The target is 1-deoxy-D-xylulose-5-phosphate reductoisomerase from Pseudomonadota.

Target sequence: MGISKIVLTGSGGPFRYTALNEFKHITPEQAVAHPNWSMGKKISVDSATMMNKGLEYIEARWLFNANADEMEVIIHPQSIIHSMVRYVDGSVIAQMGNPDMRTPIAETMSYPHRTFAGVEPLDFFKIKELTFIEPDFNRYPNLKLAIDAFSEGQYATTAMNAANEIAVQAFLDSRISFTDIARVNQESVLKMPSTVISNIDDVLAVDAQTRIIAEQLIKRY

Starting binder: MSDDDDDDDDEELRRILRIIRSMEFFQYLRKKRKESSGGELSAEIILVFLSQIKKFREFLSEI

Predicted starting complex, target first:
């Protein structure tokens, strides 16, 4: 039985139903307020822009040697389904669990062993339903950027990640608007020269240069 | 204040560590992937590795 798709699920963040014309008014306080569990500020913003899923898309394509047509991203507001695999015969296998299963890096390296993580079992009567939404690149331009950056090469994905760290912090500091995050990311990647990444020094150089570019872009906004 | 200077140096170190840890983590996952089932991928293996990627990204957000 052949695998046809790797399916990544993201919550879509707190603004999945907010009118797009209200996005420029989104505040840092609104972006970091998570209704279901405590999260750090950076990951809260990355959830809201779907940059977290964009980075996971890149990593999954690298790890599994997946083509673009073998990847799928779905918004799943309840965050109970963490990911899925589709078979060519139409069946789907899903991994489910409660949200917020943060674990130290050493424990994530214990694959394939499963250990008790101290989380409660799923309560389907509280969950009641699982819903799915097609991601809209007008709402989530960071997701589109990540997909495109993978096709451009490692310099682009490295630049995107570096720019996003700068842009997210600038947003949290109220220096730029929520919609400016994706603009900074896209313009920073565009300004970076295409180069071959061969080693960690190349990664560090692209990362450092991109941060300078992103900061200069932010000053002009 | 010296705390401000230490914070700048700590942030630069944390930035470099995030990059190095990411490279080490994915090199490790690729090695484990190749060792699993002779490189053959099952849904269970894919789902486990996707879970580890998600947990690793959550870890990176804290450093």
């Amino acid at each position: 039985m052949g695998i046809s798709k790797i399916v990544l699920t993201g919550s879509g963040g707190p603004f999945r139903y907010t009118a797009l014309n209200e996005f420029k008014h989104i505040t840092p306080e609104q972006a970091v307020a998570h209704p279901n569990w405590s999260m750090g500020k950076k990951i809260s913003v990355d959830s809201a822009t779907m940059m977290n899923k964009g980075l996971e898309y890149i990593e999954a394509r690298w790890l599994f040697n997946a083509n673009a047509d073998e990847m799928e991203v779905i918004i799943h507001p309840q965050s109970i389904i963490h990911s899925m695999v589709r078979y060519v015969d139409g069946s789907v296998i899903a991994q489910m669990g409660n949200p917020d299963m943060r674990t130290p890096i050493a424990e994530t390296m214990s694959y394939p062993h499963r250990t008790f993580a101290g989380v409660e079992p799923l309560d389907f009567f509280k969950i009641k339903e699982l819903t799915f939404i097609e991601p809209d690149f007008n709402r989530y331009p960071n997701l589109k950027l990540a997909i495109d950056a993978f096709s451009e090469g490692q310099y682009a994905t490295t630049a995107m990640n570096a720019a996003n760290e700068i842009a997210v912090q600038a947003f949290l500091d109220s220096r730029i608007s929520f919609t400016d995050i994706a603009r900074v990311n896209q313009e920073s990647v565009l300004k970076m020269p295409s180069t071959v990444i061969s080693n960690i020094d190349d990664v560090l150089a692209v990362d450092a240069q991109t941060r300078i570019i992103a900061e200069q872009l932010i000053k002009r906004y | 204040m010296s705390d401000d200077d230490d914070d700048d140096d700590d942030e630069e170190l944390r930035r470099i560590l995030r990059i190095i840890r990411s490279m080490e983590f994915f090199q490790y996952l690729r090695k484990k992937r190749k060792e699993s089932s002779g490189g053959e991928l099952s849904a269970e293996i894919i789902l486990v590795f996707l879970s580890q990627i998600k947990k690793f990204r959550e870890f990176l957000s804290e450093i």

Every structure here is modelled, and every statement about binding is a prediction drawn from those models rather than a measurement.

## Candidate 1: R18K

We begin with R18K in the binder's first helix, and predicted affinity is essentially unchanged. The arginine forms a salt bridge with target E165 but also sits near the like charge of target R211. Lysine keeps no steady contact, so the lost attraction and the relieved repulsion may offset each other. The starting binder remains our parent sequence, the best design so far.

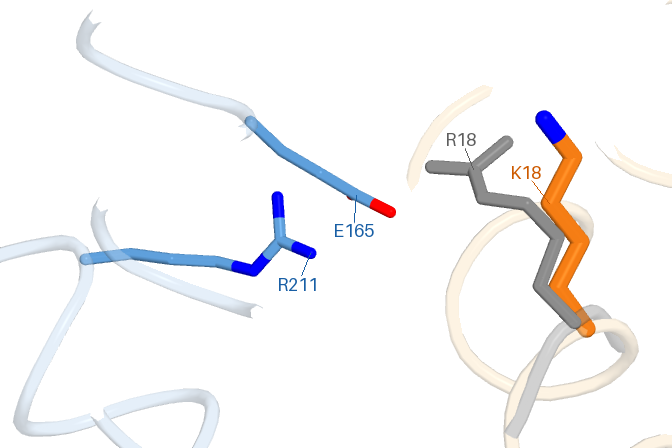
R18K beside target E165 and R211, with the old side chain in gray, the new one in orange and target residues in blue. Throughout, dashed lines are the polar contacts of just the one model drawn; the description keeps to bonds found in a majority of the models.

## Candidate 2: M23H

Further along that helix comes M23H, which ranks better. Histidine rests against target I200 just as methionine does, and binder I19 now reaches I200 too. The benefit may therefore come from how this stretch of helix settles against the target. We carry H23 forward.

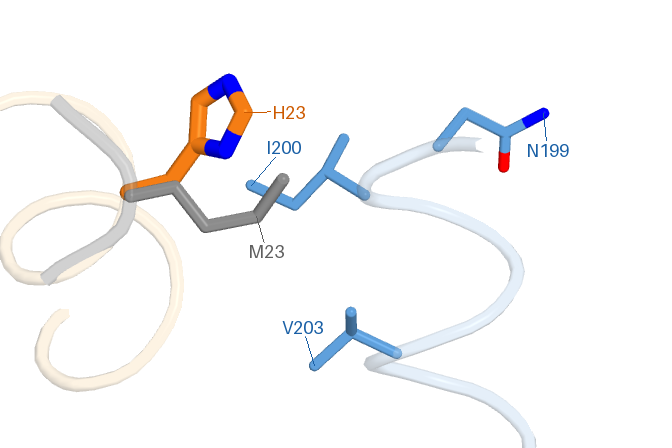
M23H with target N199, I200 and V203.

## Candidate 3: L47F

With L47F, in the second helix, predicted affinity falls. Leucine lies across the target's strands, touching S83, M84, V85, I93 and Q95. Phenylalanine keeps these and adds A94, but binder A43 loses target Y87 and binder L50 loses target S83. The larger ring seems to gain its contact at its neighbors' expense, and L47 stays.

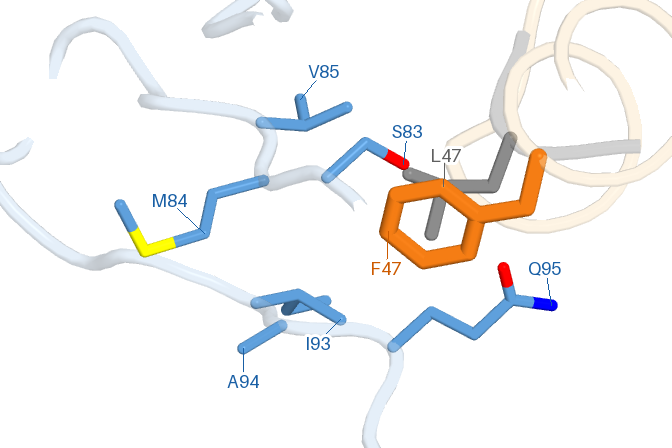
L47F against target S83 to V85 and I93 to Q95.

## Candidate 4: F26M and R30N

Now we pair F26M with R30N in the first helix, and the design is predicted to bind more tightly. Methionine preserves the ring's contacts with target E59 and W62. Asparagine stays against W62 but gives up the arginine's hydrogen bond to its backbone.

The new contacts appear on the second helix, where binder E44 meets target Y111 and binder I53 and R57 reach target E56. Smaller side chains may let the binder seat more closely, though we cannot credit either replacement alone. Both enter the parent sequence.

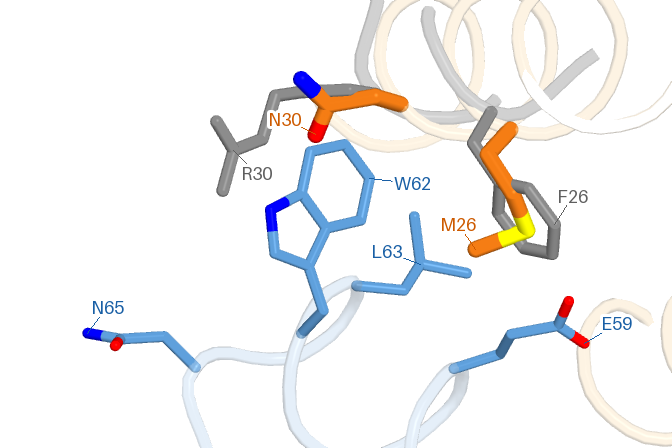
F26M and R30N near target E59, W62, L63 and N65.

## Candidate 5: L47F and R57N

Combining L47F with R57N, both in the second helix, leaves the ranking about level. The ring again adds target A94 while binder A43 and L50 lose contacts. R57 lies along target L55, E56 and E59 and forms a salt bridge with E59, whereas asparagine offers only a hydrogen bond to E59. A new salt bridge from binder E44 to target R114 may help compensate. We keep the parent sequence.

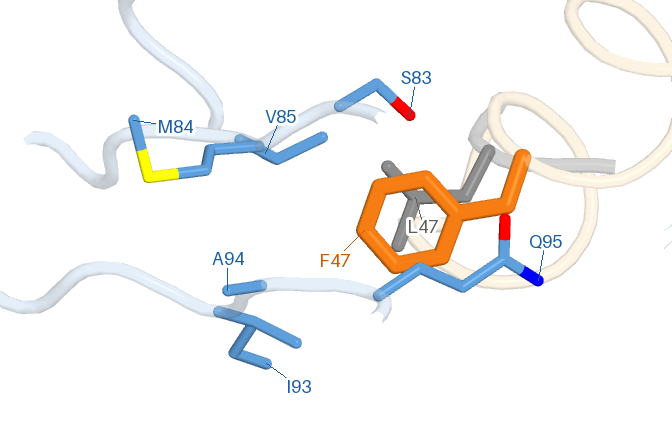
The L47F replacement among target S83, M84, V85, I93, A94 and Q95.

## Candidate 6: L47F and I63L

L47F together with I63L makes no appreciable difference to predicted affinity. Position 63 is the binder's last residue, and neither side chain there holds on to the target. F47 picks up target A94, while binder A43 loses target Y87 and binder L50 loses target I6 and S83. The contacts do not explain why this trade is tolerated here. Neither replacement is kept.

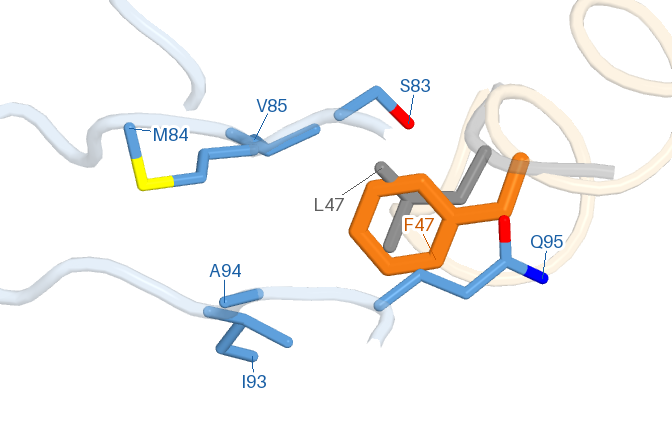
L47F and the target strand residues around it, including V85, I93 and A94.

## Candidate 7: I20A and R57S

Next are I20A and R57S, one in each helix, and predicted affinity falls sharply. I20 has no steady target contact in the parent sequence, and alanine only grazes target I200. Serine at 57 loses everything the arginine provides, including the salt bridge to target E59.

Asparagine still reaches E59 in candidate 5, so losing that polar link altogether is a plausible cause. We cannot exclude a cost from I20A, and we discard both.

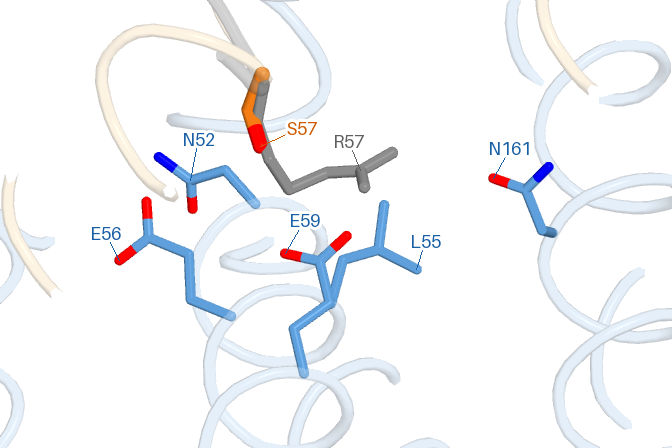
R57S with target N52, L55, E56, E59 and N161.

## Candidate 8: R15F

R15F, in the first helix, ranks far worse. The arginine makes a salt bridge with target D207 and a hydrogen bond to the backbone of target L204. Phenylalanine leans on target E165 and R211 but can supply neither interaction, and binder I19 also loses target I200. This charged patch appears poorly suited to a nonpolar ring, so R15 remains.

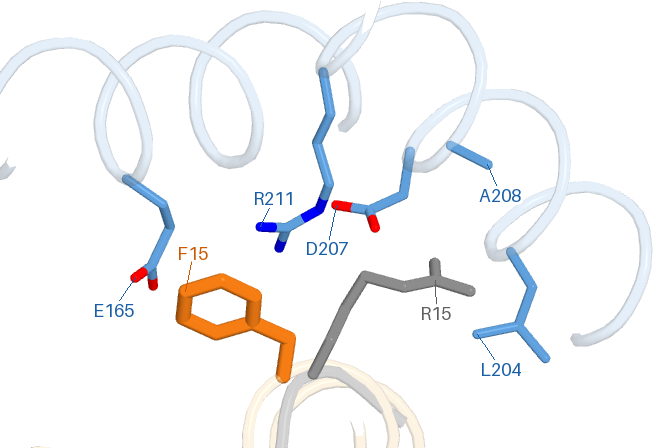
R15F near target E165, L204, D207, A208 and R211.

## Candidate 9: S42T and L47F

With S42T and L47F, the design is about as likely to bind as the parent sequence, by the model. S42, in the loop between the binder's helices, hydrogen bonds to target Y111, while threonine merely brushes target I3. F47 makes its familiar trade, gaining target A94 as its neighbors lose contacts. The loop's hydrogen bond looks dispensable in this setting, but nothing is carried forward.

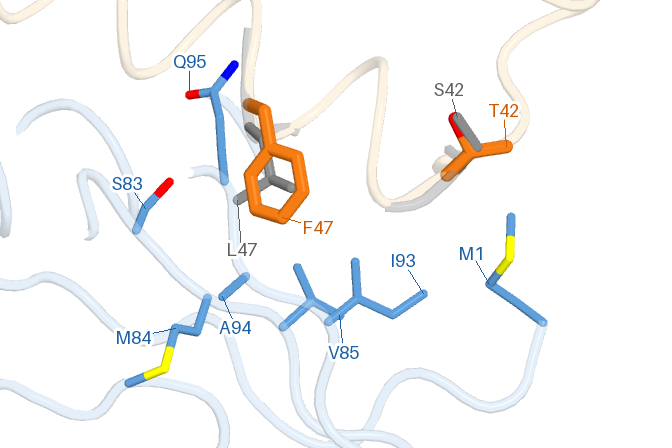
S42T and L47F with target M1, S83 to V85 and I93 to Q95.

## Candidate 10: R18L

We return to the first helix with R18L, which is predicted to bind more weakly. The salt bridge to target E165 disappears, as do binder R15's hydrogen bond to target L204 and binder I19's contact with target I200. Lysine gives up the same bridge without penalty in an earlier parent sequence, so the bridge alone is an unlikely explanation. A charged or polar side chain may simply suit these surroundings better. We retain R18.

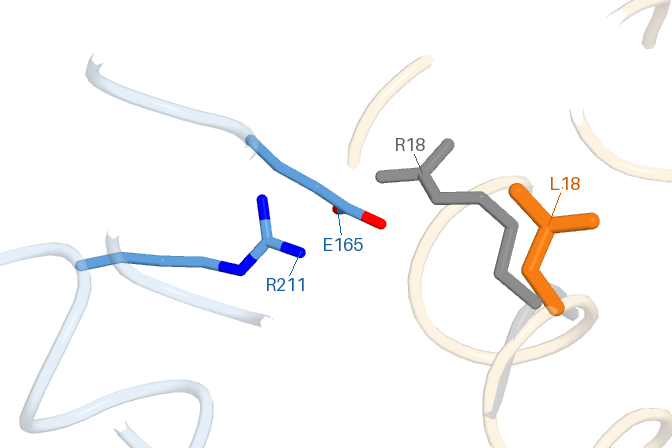
R18L alongside target E165 and R211.

## Candidate 11: L47F and F49L

When L47F is joined by F49L, predicted affinity holds steady. On the second helix, F49 touches target L63, F64 and T108. Leucine lets go of T108 but still covers L63 and F64, which suggests that this hydrophobic patch does not require an aromatic partner. F47 again adds target A94, with binder A43 losing target Y87. The parent sequence stands.

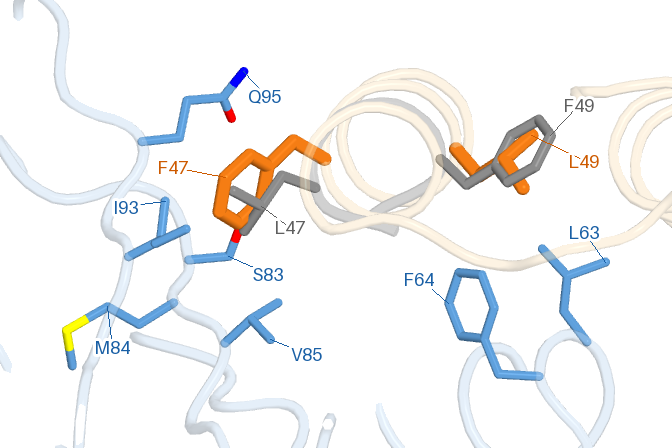
L47F and F49L with target residues including L63, F64, V85 and I93.

## Candidate 12: L47F and K55E

The pair L47F and K55E ranks about the same as the parent sequence. F47 behaves as before. K55, on the second helix, hydrogen bonds to the backbone of M101 in a target loop. Glutamate bonds to the backbone of T103 instead and lies against R102, while binder E58 gains a salt bridge to that target arginine. The loop seems able to accommodate either charge. Neither replacement is adopted.

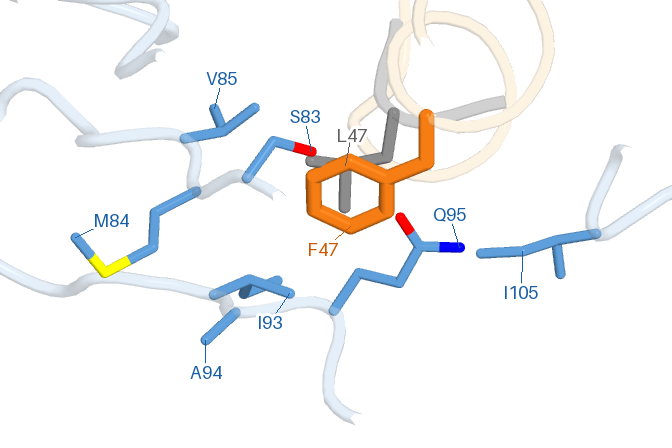
L47F with target S83 to V85, I93 to Q95 and I105.

## Candidate 13: E44V and F49T

E44V and F49T, both in the second helix, make the design far less likely to bind, by the model. Valine loses the glutamate's hydrogen bond and contact with target Y111. Threonine keeps target F64 but no longer reaches L63 or T108, and the binder shifts its position on the target.

Unlike leucine, threonine may be too small and polar for this patch, although the loss at Y111 could matter as much. We keep E44 and F49.

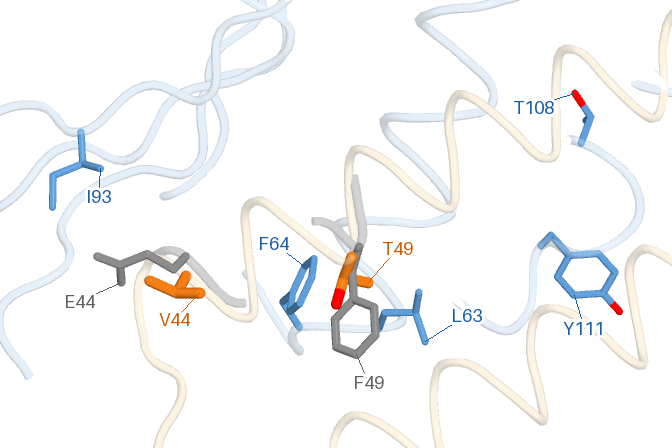
E44V and F49T with target L63, F64, I93, T108 and Y111.

## Candidate 14: K55S and S61V

Toward the end of the second helix we have K55S with S61V, and predicted affinity falls. Serine at 55 loses the hydrogen bond to target M101 and the contact with T103, only skimming P104 and I105. Valine at 61 keeps target I43 and adds K42. Losing hold of the target loop is the likelier cause, but the two effects are not separated. Both replacements are dropped.

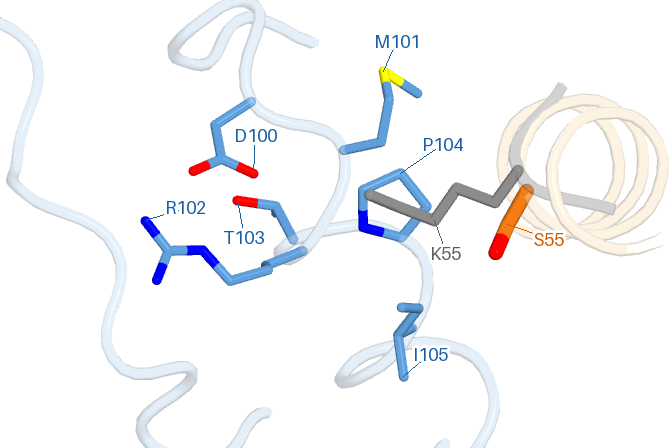
K55S beside target residues D100 through I105.

## Candidate 15: R15M

The single replacement R15M ranks worse. Methionine touches only target R211, giving up the salt bridge to D207 and the hydrogen bond to L204. The penalty is smaller than with phenylalanine, perhaps because a flexible chain fits more easily. Both results point to the value of the arginine's polar interactions, and the parent sequence is unchanged.

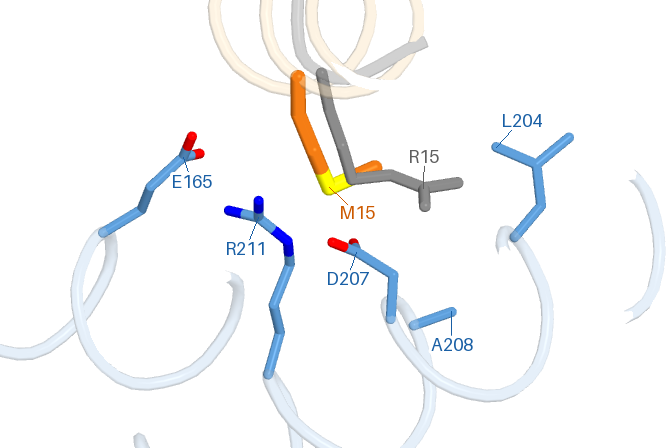
R15M among target E165, L204, D207, A208 and R211.

## The resulting design and its interface

The best design overall is candidate 4, which carries M23H, F26M and R30N. It ranks far better than the starting binder, and its interface is predicted with confidence.

Final sequence: MSDDDDDDDDEELRRILRIIRSHEFMQYLNKKRKESSGGELSAEIILVFLSQIKKFREFLSEI

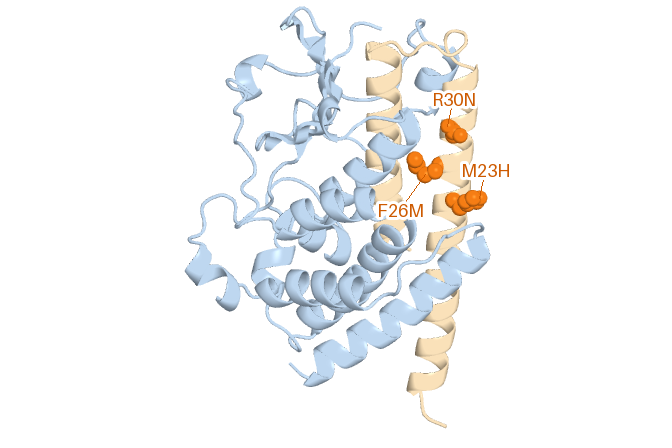
The whole final complex, with the target in pale blue, the binder in pale orange and the side chains from M23H, F26M and R30N as orange spheres.

So what does this target want? The predictions favor a hydrophobic center, with binder A43, I46, L47 and L50 against the target's strands and F49 against target L63 and F64. Leucine is the safer choice at 47, where phenylalanine ranks worse alone and brings no gain in any pairing. Position 49 appears to need a sizeable nonpolar side chain.

Around that center, they favor polar side chains that reach their partners. The clearest case is binder R15 at target D207 and L204, followed by arginine or lysine at binder position 18. Paired replacements suggest, less firmly, keeping polar links from binder 57 to target E59, from binder 55 to the target loop at M101 to T103, and from binder 44 to target Y111. On the first helix, they favor H23 beside target I200, and M26 with N30 beside target W62.

The choices to avoid, by these predictions, are nonpolar residues at binder 15 and 18, extra bulk at 47, and probably side chains at 44, 49, 55 and 57 too short to keep their hold on the target.